The starting design was a 93-residue minibinder that lay against the helices of a DUF3077 domain-containing protein from Yersinia, chiefly through its own second and third helices. All structures and binding effects described here were inferred by computation, not observed in experiments.

Target sequence: MPINQTNAVGKACQLASLLLAINCSDDPVSEFDKANLFDLAIDMSNQIVNYLVSVEASQGETSHV

Starting design: SEEEKEEIRRLLREKRRLVESVDVKDEEEKELKRILLRLIDQAEKNIDEEEPDVEVTLQGEKITQRELKKVKANLIIKLVDIIVELIKIRNAQ

The two are predicted to dock like this:
């Protein structure tokens, strides 16, 4: 499902929770599984960045910073 | 390198201040703020810990677990910027 205004914050929450699970002190996942979960996290972060770029473009501002 | 670790620590301190200053309006945003602070805490602890030189595959490239920790820290730093910007956009509407 593409990221939009309705789901963007929820997707960010999923990403934050994913990263928290990978590195919690109880560390419930193996090192191999951590790498796979990081692949997923990177993909999610790129999708959210693409959404942010589209929002800034629609607001008539360029991403300066 | 030790220079990279110190830059990451500096960025984590800056992002912590940013997260602490963000205005949140609902339970979802409050939860995000709390989770981000916990992630920053984890990144600070992880950057100080030593890891064995075990290679894993990330995005089709081989990297060490030590490098993976730096990737995670940088991803957390990026995530703070993403979430703060999302909250600002949402609250500006």

On binder helix 2, Leu32, Ile35, Arg38 and Leu39 covered the target from Cys13 to Leu20, and Gln42 and Asn46 met target Asn23. A short binder strand and loop placed Leu58 and Gln59 beside target Asp39 and Ile42. Helix 3 ran from Gln65, at target Glu31, to Ile89, at target Val55, presenting mostly aliphatic side chains.

The first mutant combined Q42K, Q65P, V71K and K72G, which were predicted to make binding weaker than in the starting design. Binder Gln65 had hydrogen-bonded to target Glu31 and binder Lys72 to the backbone of target Leu19, while Gln42 rested on target Asn23 and Val71 grazed target Ile42. The mutant could not be placed reliably. Proline may have disturbed helix 3, but no single mutation could be blamed.

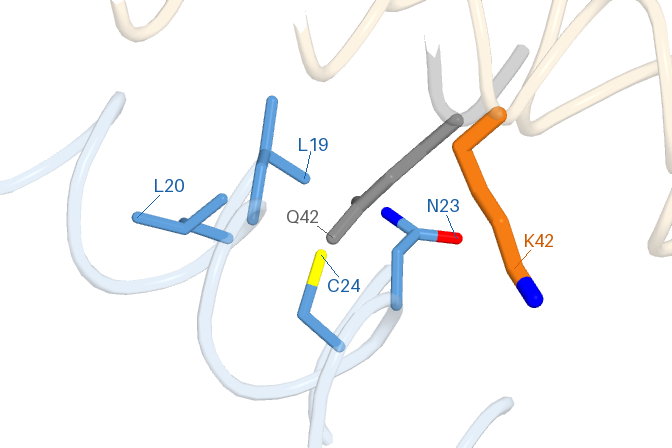
Q42K, with the old side chain in gray, the new one in orange, and target Leu19, Leu20, Asn23 and Cys24 in blue. Each close-up shows one of several predicted models, with close polar atoms joined by dashes; the text follows the consensus of the predictions, so the two can differ.

The expected effect of Q42Y alone was weaker binding. Binder Gln42 had lain against target Asn23, and no dependable complex emerged with tyrosine. A flexible amide may suit this polar neighbor better than a bulky aromatic ring.

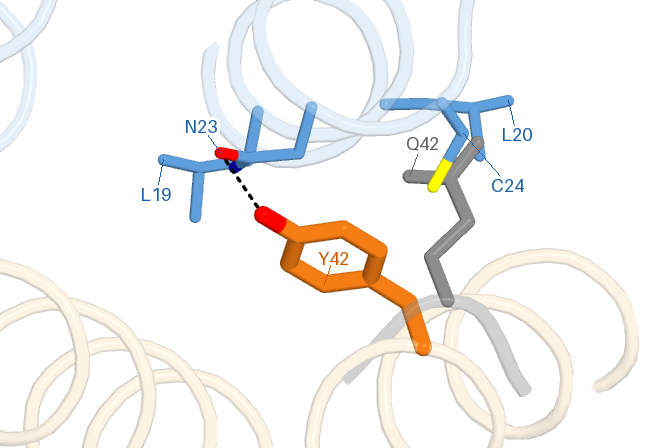
Q42Y beside target Leu19, Leu20, Asn23 and Cys24.

Once L39K, K78M, I82L and L86F were made, the binder was predicted to grip the target far more loosely. Binder Leu39 had covered target Ala16, Leu19 and Leu20, and Lys78 had hydrogen-bonded to target Ser45 and Asn46. Binder Ile82 and Leu86 had shared the surface around target Leu52. With no trustworthy pose, a buried charge, lost hydrogen bonds and altered side-chain shapes all remained possible causes.

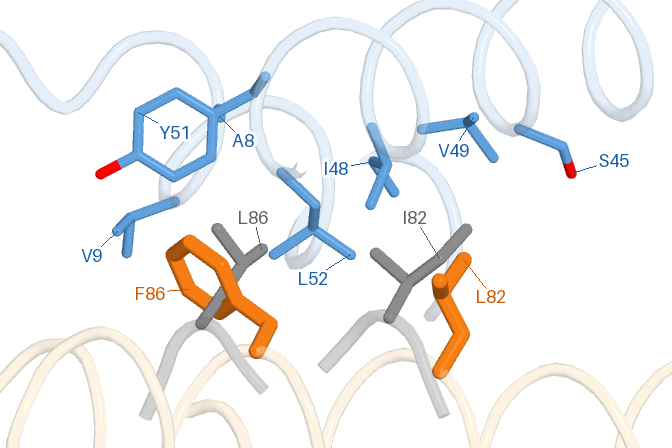
L86F and I82L among target Ala8, Val9, Ile48, Val49, Tyr51 and Leu52.

With R38L, T57K, L58N and Q65N, computed binding deteriorated sharply, and the binder's position became uncertain. Leu58, on the binder strand, had nestled against target Phe38, Asp39 and Ile42, a partly hydrophobic site that asparagine would probably fill poorly. However, the contacts of binder Arg38 with target Leu20, Gln65 with target Glu31 and, marginally, Thr57 with target Ala35 were also at stake.

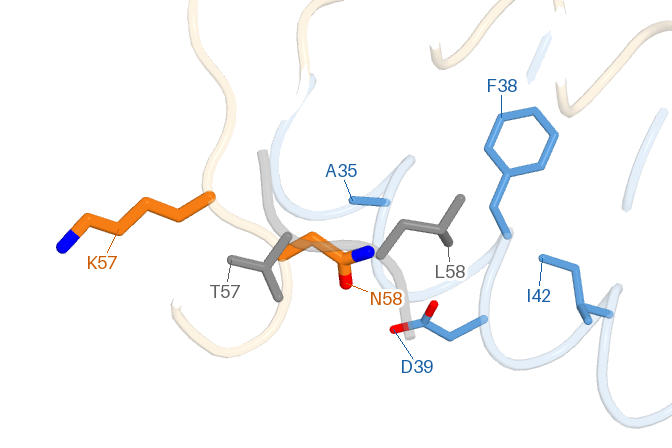
L58N and T57K, laid onto the earlier design's pose, with target Ala35, Phe38, Asp39 and Ile42.

Our calculations indicated that I89Q strongly disfavored complex formation. Binder Ile89, near the end of helix 3, had leaned on target Val55. The mutant gave no credible pose, suggesting that this nonpolar contact mattered despite its peripheral location and that an amide could not replace it.

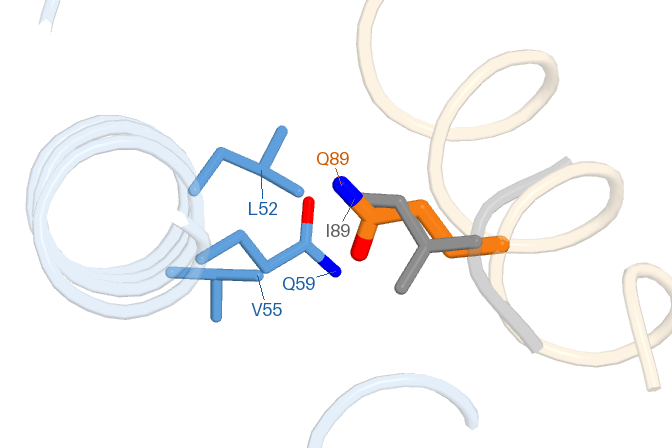
I89Q near target Leu52, Val55 and Gln59.

V56K made predicted binding weaker. Val56, on the binder strand, had only brushed target Glu31 and Ala35. Although lysine could in principle pair with that glutamate, no well-defined complex resulted, and such light contacts did not explain the loss.

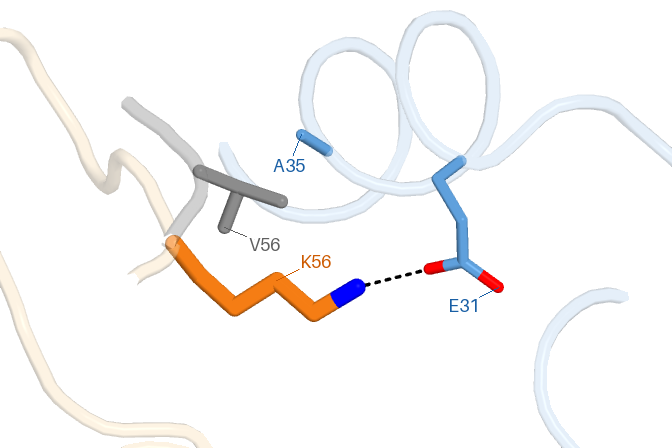
V56K beside target Glu31 and Ala35.

The expected effect of I35V was stronger binding. On binder helix 2, Ile35 had touched target Ala16 and Leu20, whereas valine, shorter by one carbon, retained Leu20. Elsewhere, binder Glu85 no longer sat close to the like-charged target Glu56. A small adjustment in seating may therefore have eased repulsion while preserving nonpolar contact. This mutant became the best design so far, and I35V was carried forward.

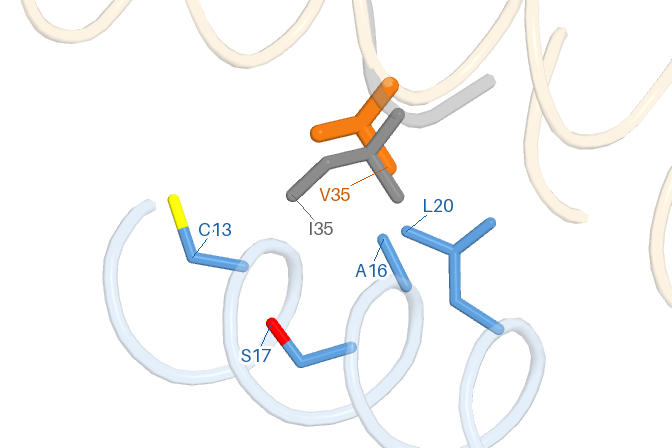
I35V facing target Cys13, Ala16, Ser17 and Leu20.

Once E85V was added, the modelled binder held the target more loosely than the best design so far did. Both glutamate and valine at this helix 3 position lay against target Leu52, so the contacts offered no explanation. Valine's lower preference for helices may have contributed.

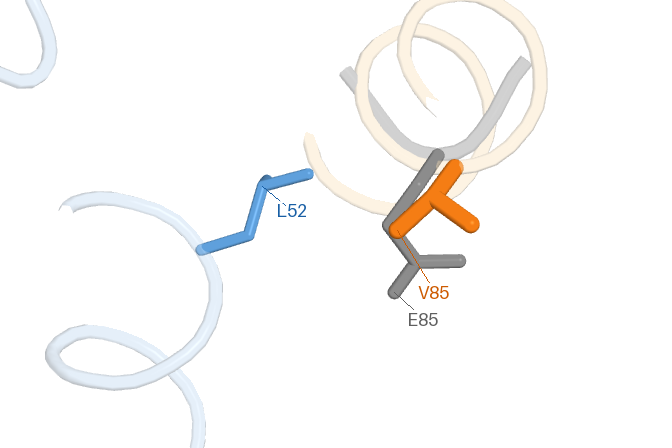
E85V next to target Leu52.

With Q59N, K69I, E85Y and L86Q, predicted binding deteriorated greatly, and no reliable pose remained. Binder Leu86 had sat among target Ala8, Val9, Tyr51 and Leu52, where a polar glutamine was plausibly costly. Its effect could not be separated from the others: binder Gln59 had made a backbone hydrogen bond to target Asp39, Glu85 had touched target Leu52, and Lys69 had lacked a steady partner.

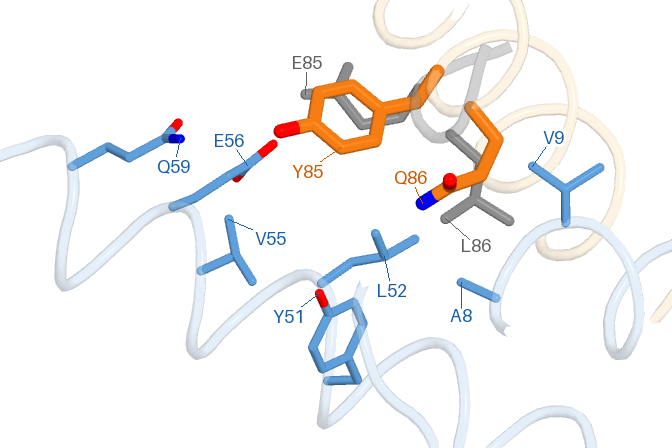
L86Q and E85Y with target Ala8, Val9, Tyr51, Leu52, Val55 and Glu56.

Our calculations indicated that L86M alone strongly disfavored complex formation. Methionine preserved the hydrophobic character of the side chain facing target Ala8, Val9, Tyr51 and Leu52, yet the binder could not be positioned with confidence. This site between target helices seemed to require leucine's branched shape as well as its nonpolar surface.

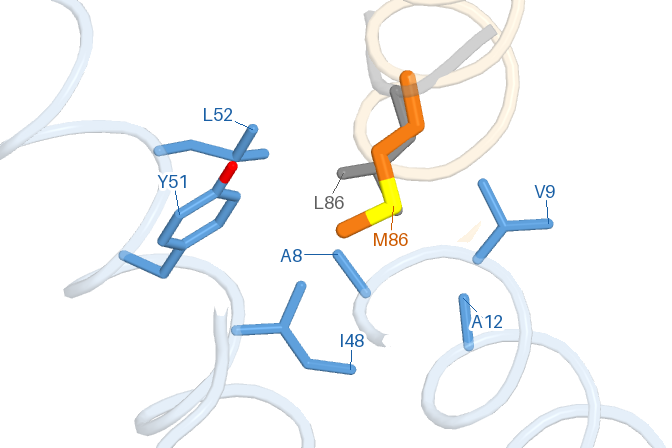
L86M among target Ala8, Val9, Ala12, Ile48, Tyr51 and Leu52.

L39M made computed binding much weaker. Leu39, on binder helix 2, had fitted against target Ala16, Leu19 and Leu20, and the mutant had no convincing bound arrangement. The longer, more flexible methionine was presumably a poorer match for this aliphatic patch.

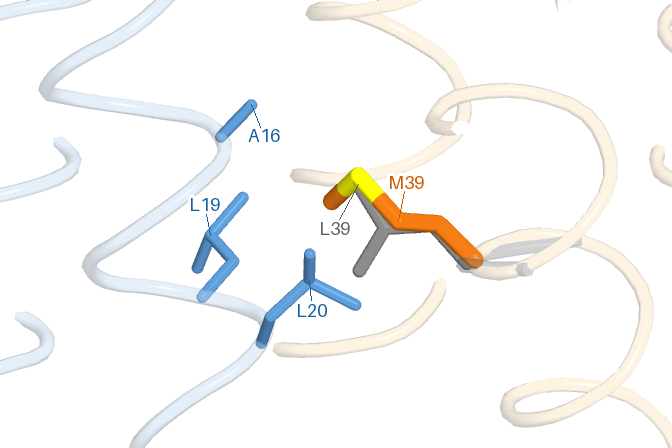
L39M opposite target Ala16, Leu19 and Leu20.

The expected effect of L75V was much weaker binding. From binder helix 3, Leu75 had bridged target Leu19 on one helix and Phe38 and Ile42 on another. Valine may have been too short to span that gap, although no dependable structure was available to show this.

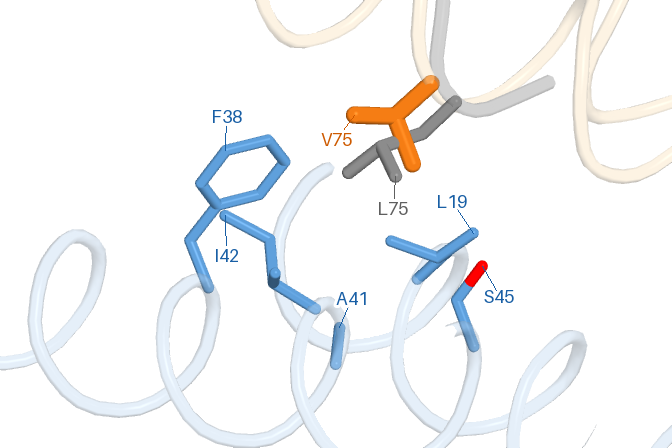
L75V with target Leu19, Phe38, Ala41, Ile42 and Ser45.

Once I83T was made, the binder was predicted to grip the target more tightly. Ile83, on binder helix 3, had pressed on target Ala12, which threonine only skimmed. Binder Glu28, Leu32 and Leu86 gained contacts with target Cys13, Ala12 and Ile48, respectively, while binder Ile82 lost target Val49. The smaller side chain may have let its neighbors settle closer. I83T joined I35V in the best design so far.

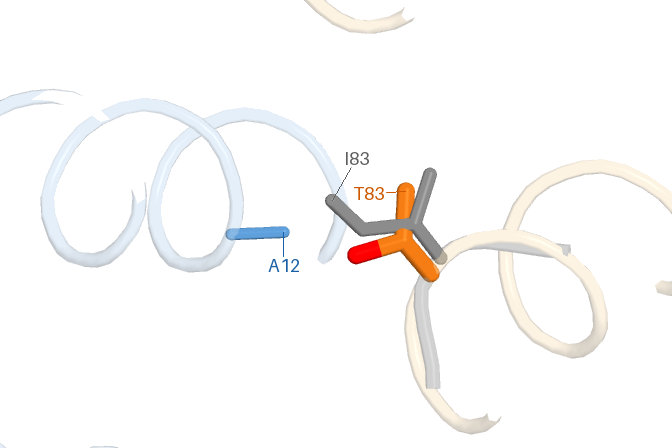
I83T beside target Ala12.

With L75M, modelled binding deteriorated relative to the best design so far. Methionine kept leucine's contacts with target Leu19, Phe38 and Ile42 but exchanged Ala41 for Ser45. Binder Val71 gained target Phe38, whereas strand residues Val56 and Leu58 lost target Ala35 and Asp39, respectively. Together with L75V, this suggested a site fitted to leucine, where a longer side chain could unsettle the nearby strand.

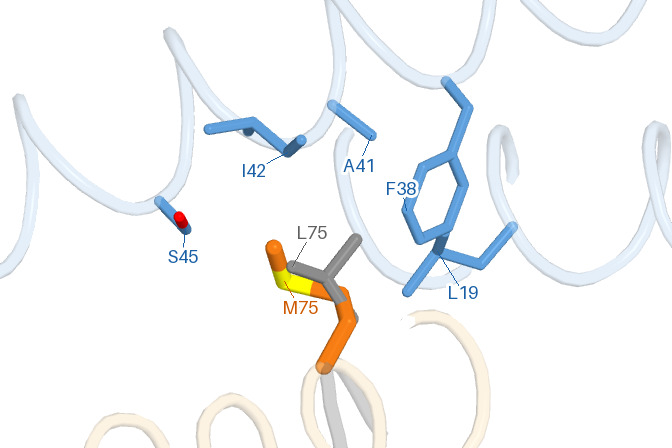
L75M with target Leu19, Phe38, Ala41, Ile42 and Ser45.

Our calculations indicated that K72M, I76W, L86R and Q93S together strongly disfavored complex formation. Arginine introduced a charge where binder Leu86 had met target Ala8, Ile48, Tyr51 and Leu52, a plausible liability given the result for L86M. In addition, binder Lys72 had rested on target Phe38, Ile76 had grazed target Leu19 and Asn23, and Gln93 had hydrogen-bonded to target Gln5. Neither the new contacts nor the individual contributions could be resolved.

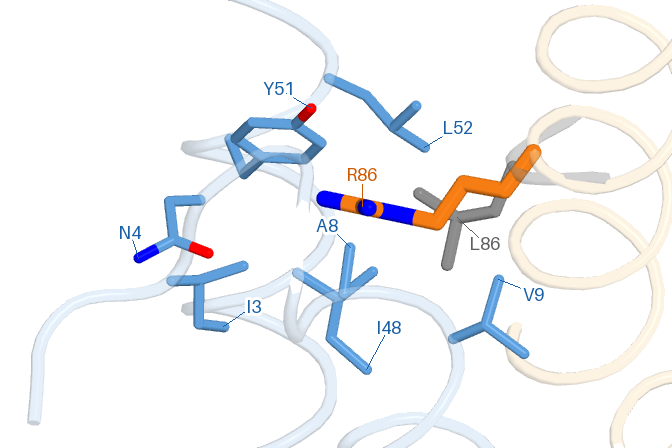
L86R, laid onto the earlier design's pose, with target Ile3, Asn4, Ala8, Val9, Ile48, Tyr51 and Leu52.

L39W, L79I, L86I and R90M made predicted binding far weaker, leaving no credible pose. Binder Leu79 had contacted target Leu15 and Ala16, and Arg90 had contacted target Val9. Binder Leu39 and Leu86 had already tolerated methionine poorly, so a large ring at the former or shifted branching at the latter may have spoiled the fit, although neither was tested alone.

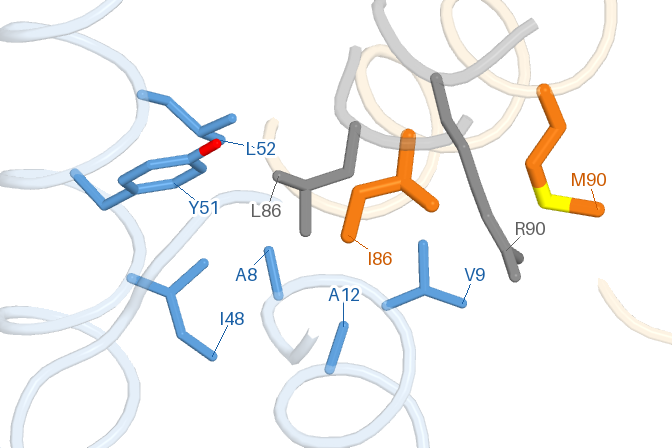
L86I and R90M near target Ala8, Val9, Ala12, Ile48, Tyr51 and Leu52.

The expected effect of L32A, Q65A, K72G and I76A was much stronger binding, and all four were retained. Binder Leu32 had lain on target Ala12 and Cys13, whereas alanine only brushed target Val9 and Cys13. Binder Ala65 touched target Glu31 without the former hydrogen bond. Binder Gly72 scarcely reached target Phe38, on which lysine had rested, and Ala76 still grazed target Leu19 but no longer Asn23.

Meanwhile, binder Gln42 gained contact with target Leu20 and hydrogen bonds to the backbone of target Leu20 and Asn23, although binder Glu28 and Leu39 lost target Cys13 and Ala16, respectively. Removing bulk may have let the helices seat more favorably, but the gain belonged to the set. K72G had also appeared in the unfavorable first mutant, so its own effect remained unknown.

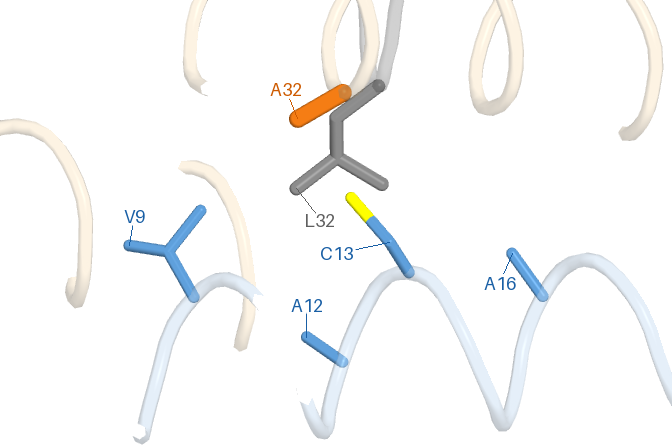
L32A facing target Val9, Ala12, Cys13 and Ala16.

The best design overall carried L32A, I35V, Q65A, K72G, I76A and I83T. It was predicted to bind far more strongly than the starting design, with a confidently modelled interface.

Final design: SEEEKEEIRRLLREKRRLVESVDVKDEEEKEAKRVLLRLIDQAEKNIDEEEPDVEVTLQGEKITARELKKVGANLAIKLVDITVELIKIRNAQ

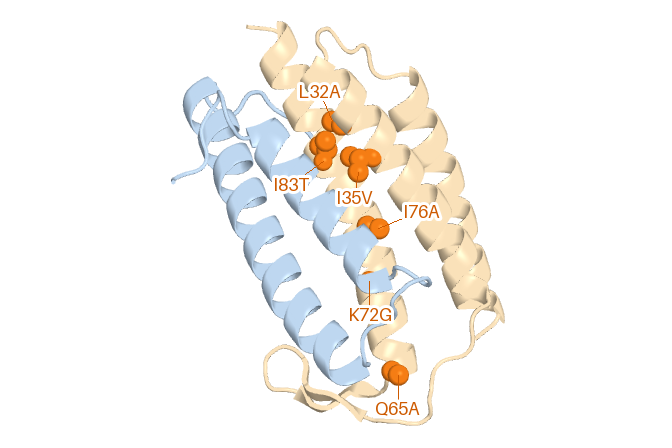
The whole final complex, with the target in pale blue, the binder in pale orange, and side chains that differ from the start as orange spheres.

Taken together, the predictions favored a closely fitted aliphatic core. Binder Leu39 covered target Leu19 and Leu20, Leu75 bridged target Leu19, Ala41 and Ile42, and Leu86 lay among target Ala8, Val9, Ile48, Tyr51 and Leu52. Leucine was preferred even to methionine at all three positions, and binder position 89 favored isoleucine over glutamine against target Val55. Binder Leu58, Leu79 and Ile82 extended this surface, although none was mutated alone.

Around the core, the favored design kept binder Gln42 hydrogen-bonded to the target backbone, Lys78 to target Ser45 and Asn46, and Gln93 to target Gln5, along with the backbone hydrogen bond between binder Gln59 and target Asp39. Smaller side chains were favored opposite target alanines, with binder Val35 finally resting on Ala16 and Thr83 on Ala12, and also at binder positions 32, 65, 72 and 76 as a group. The predictions argued against reshaping the core leucines, making the hydrophobic contact at position 89 polar, or placing tyrosine at binder position 42, lysine at 56 or valine at 85.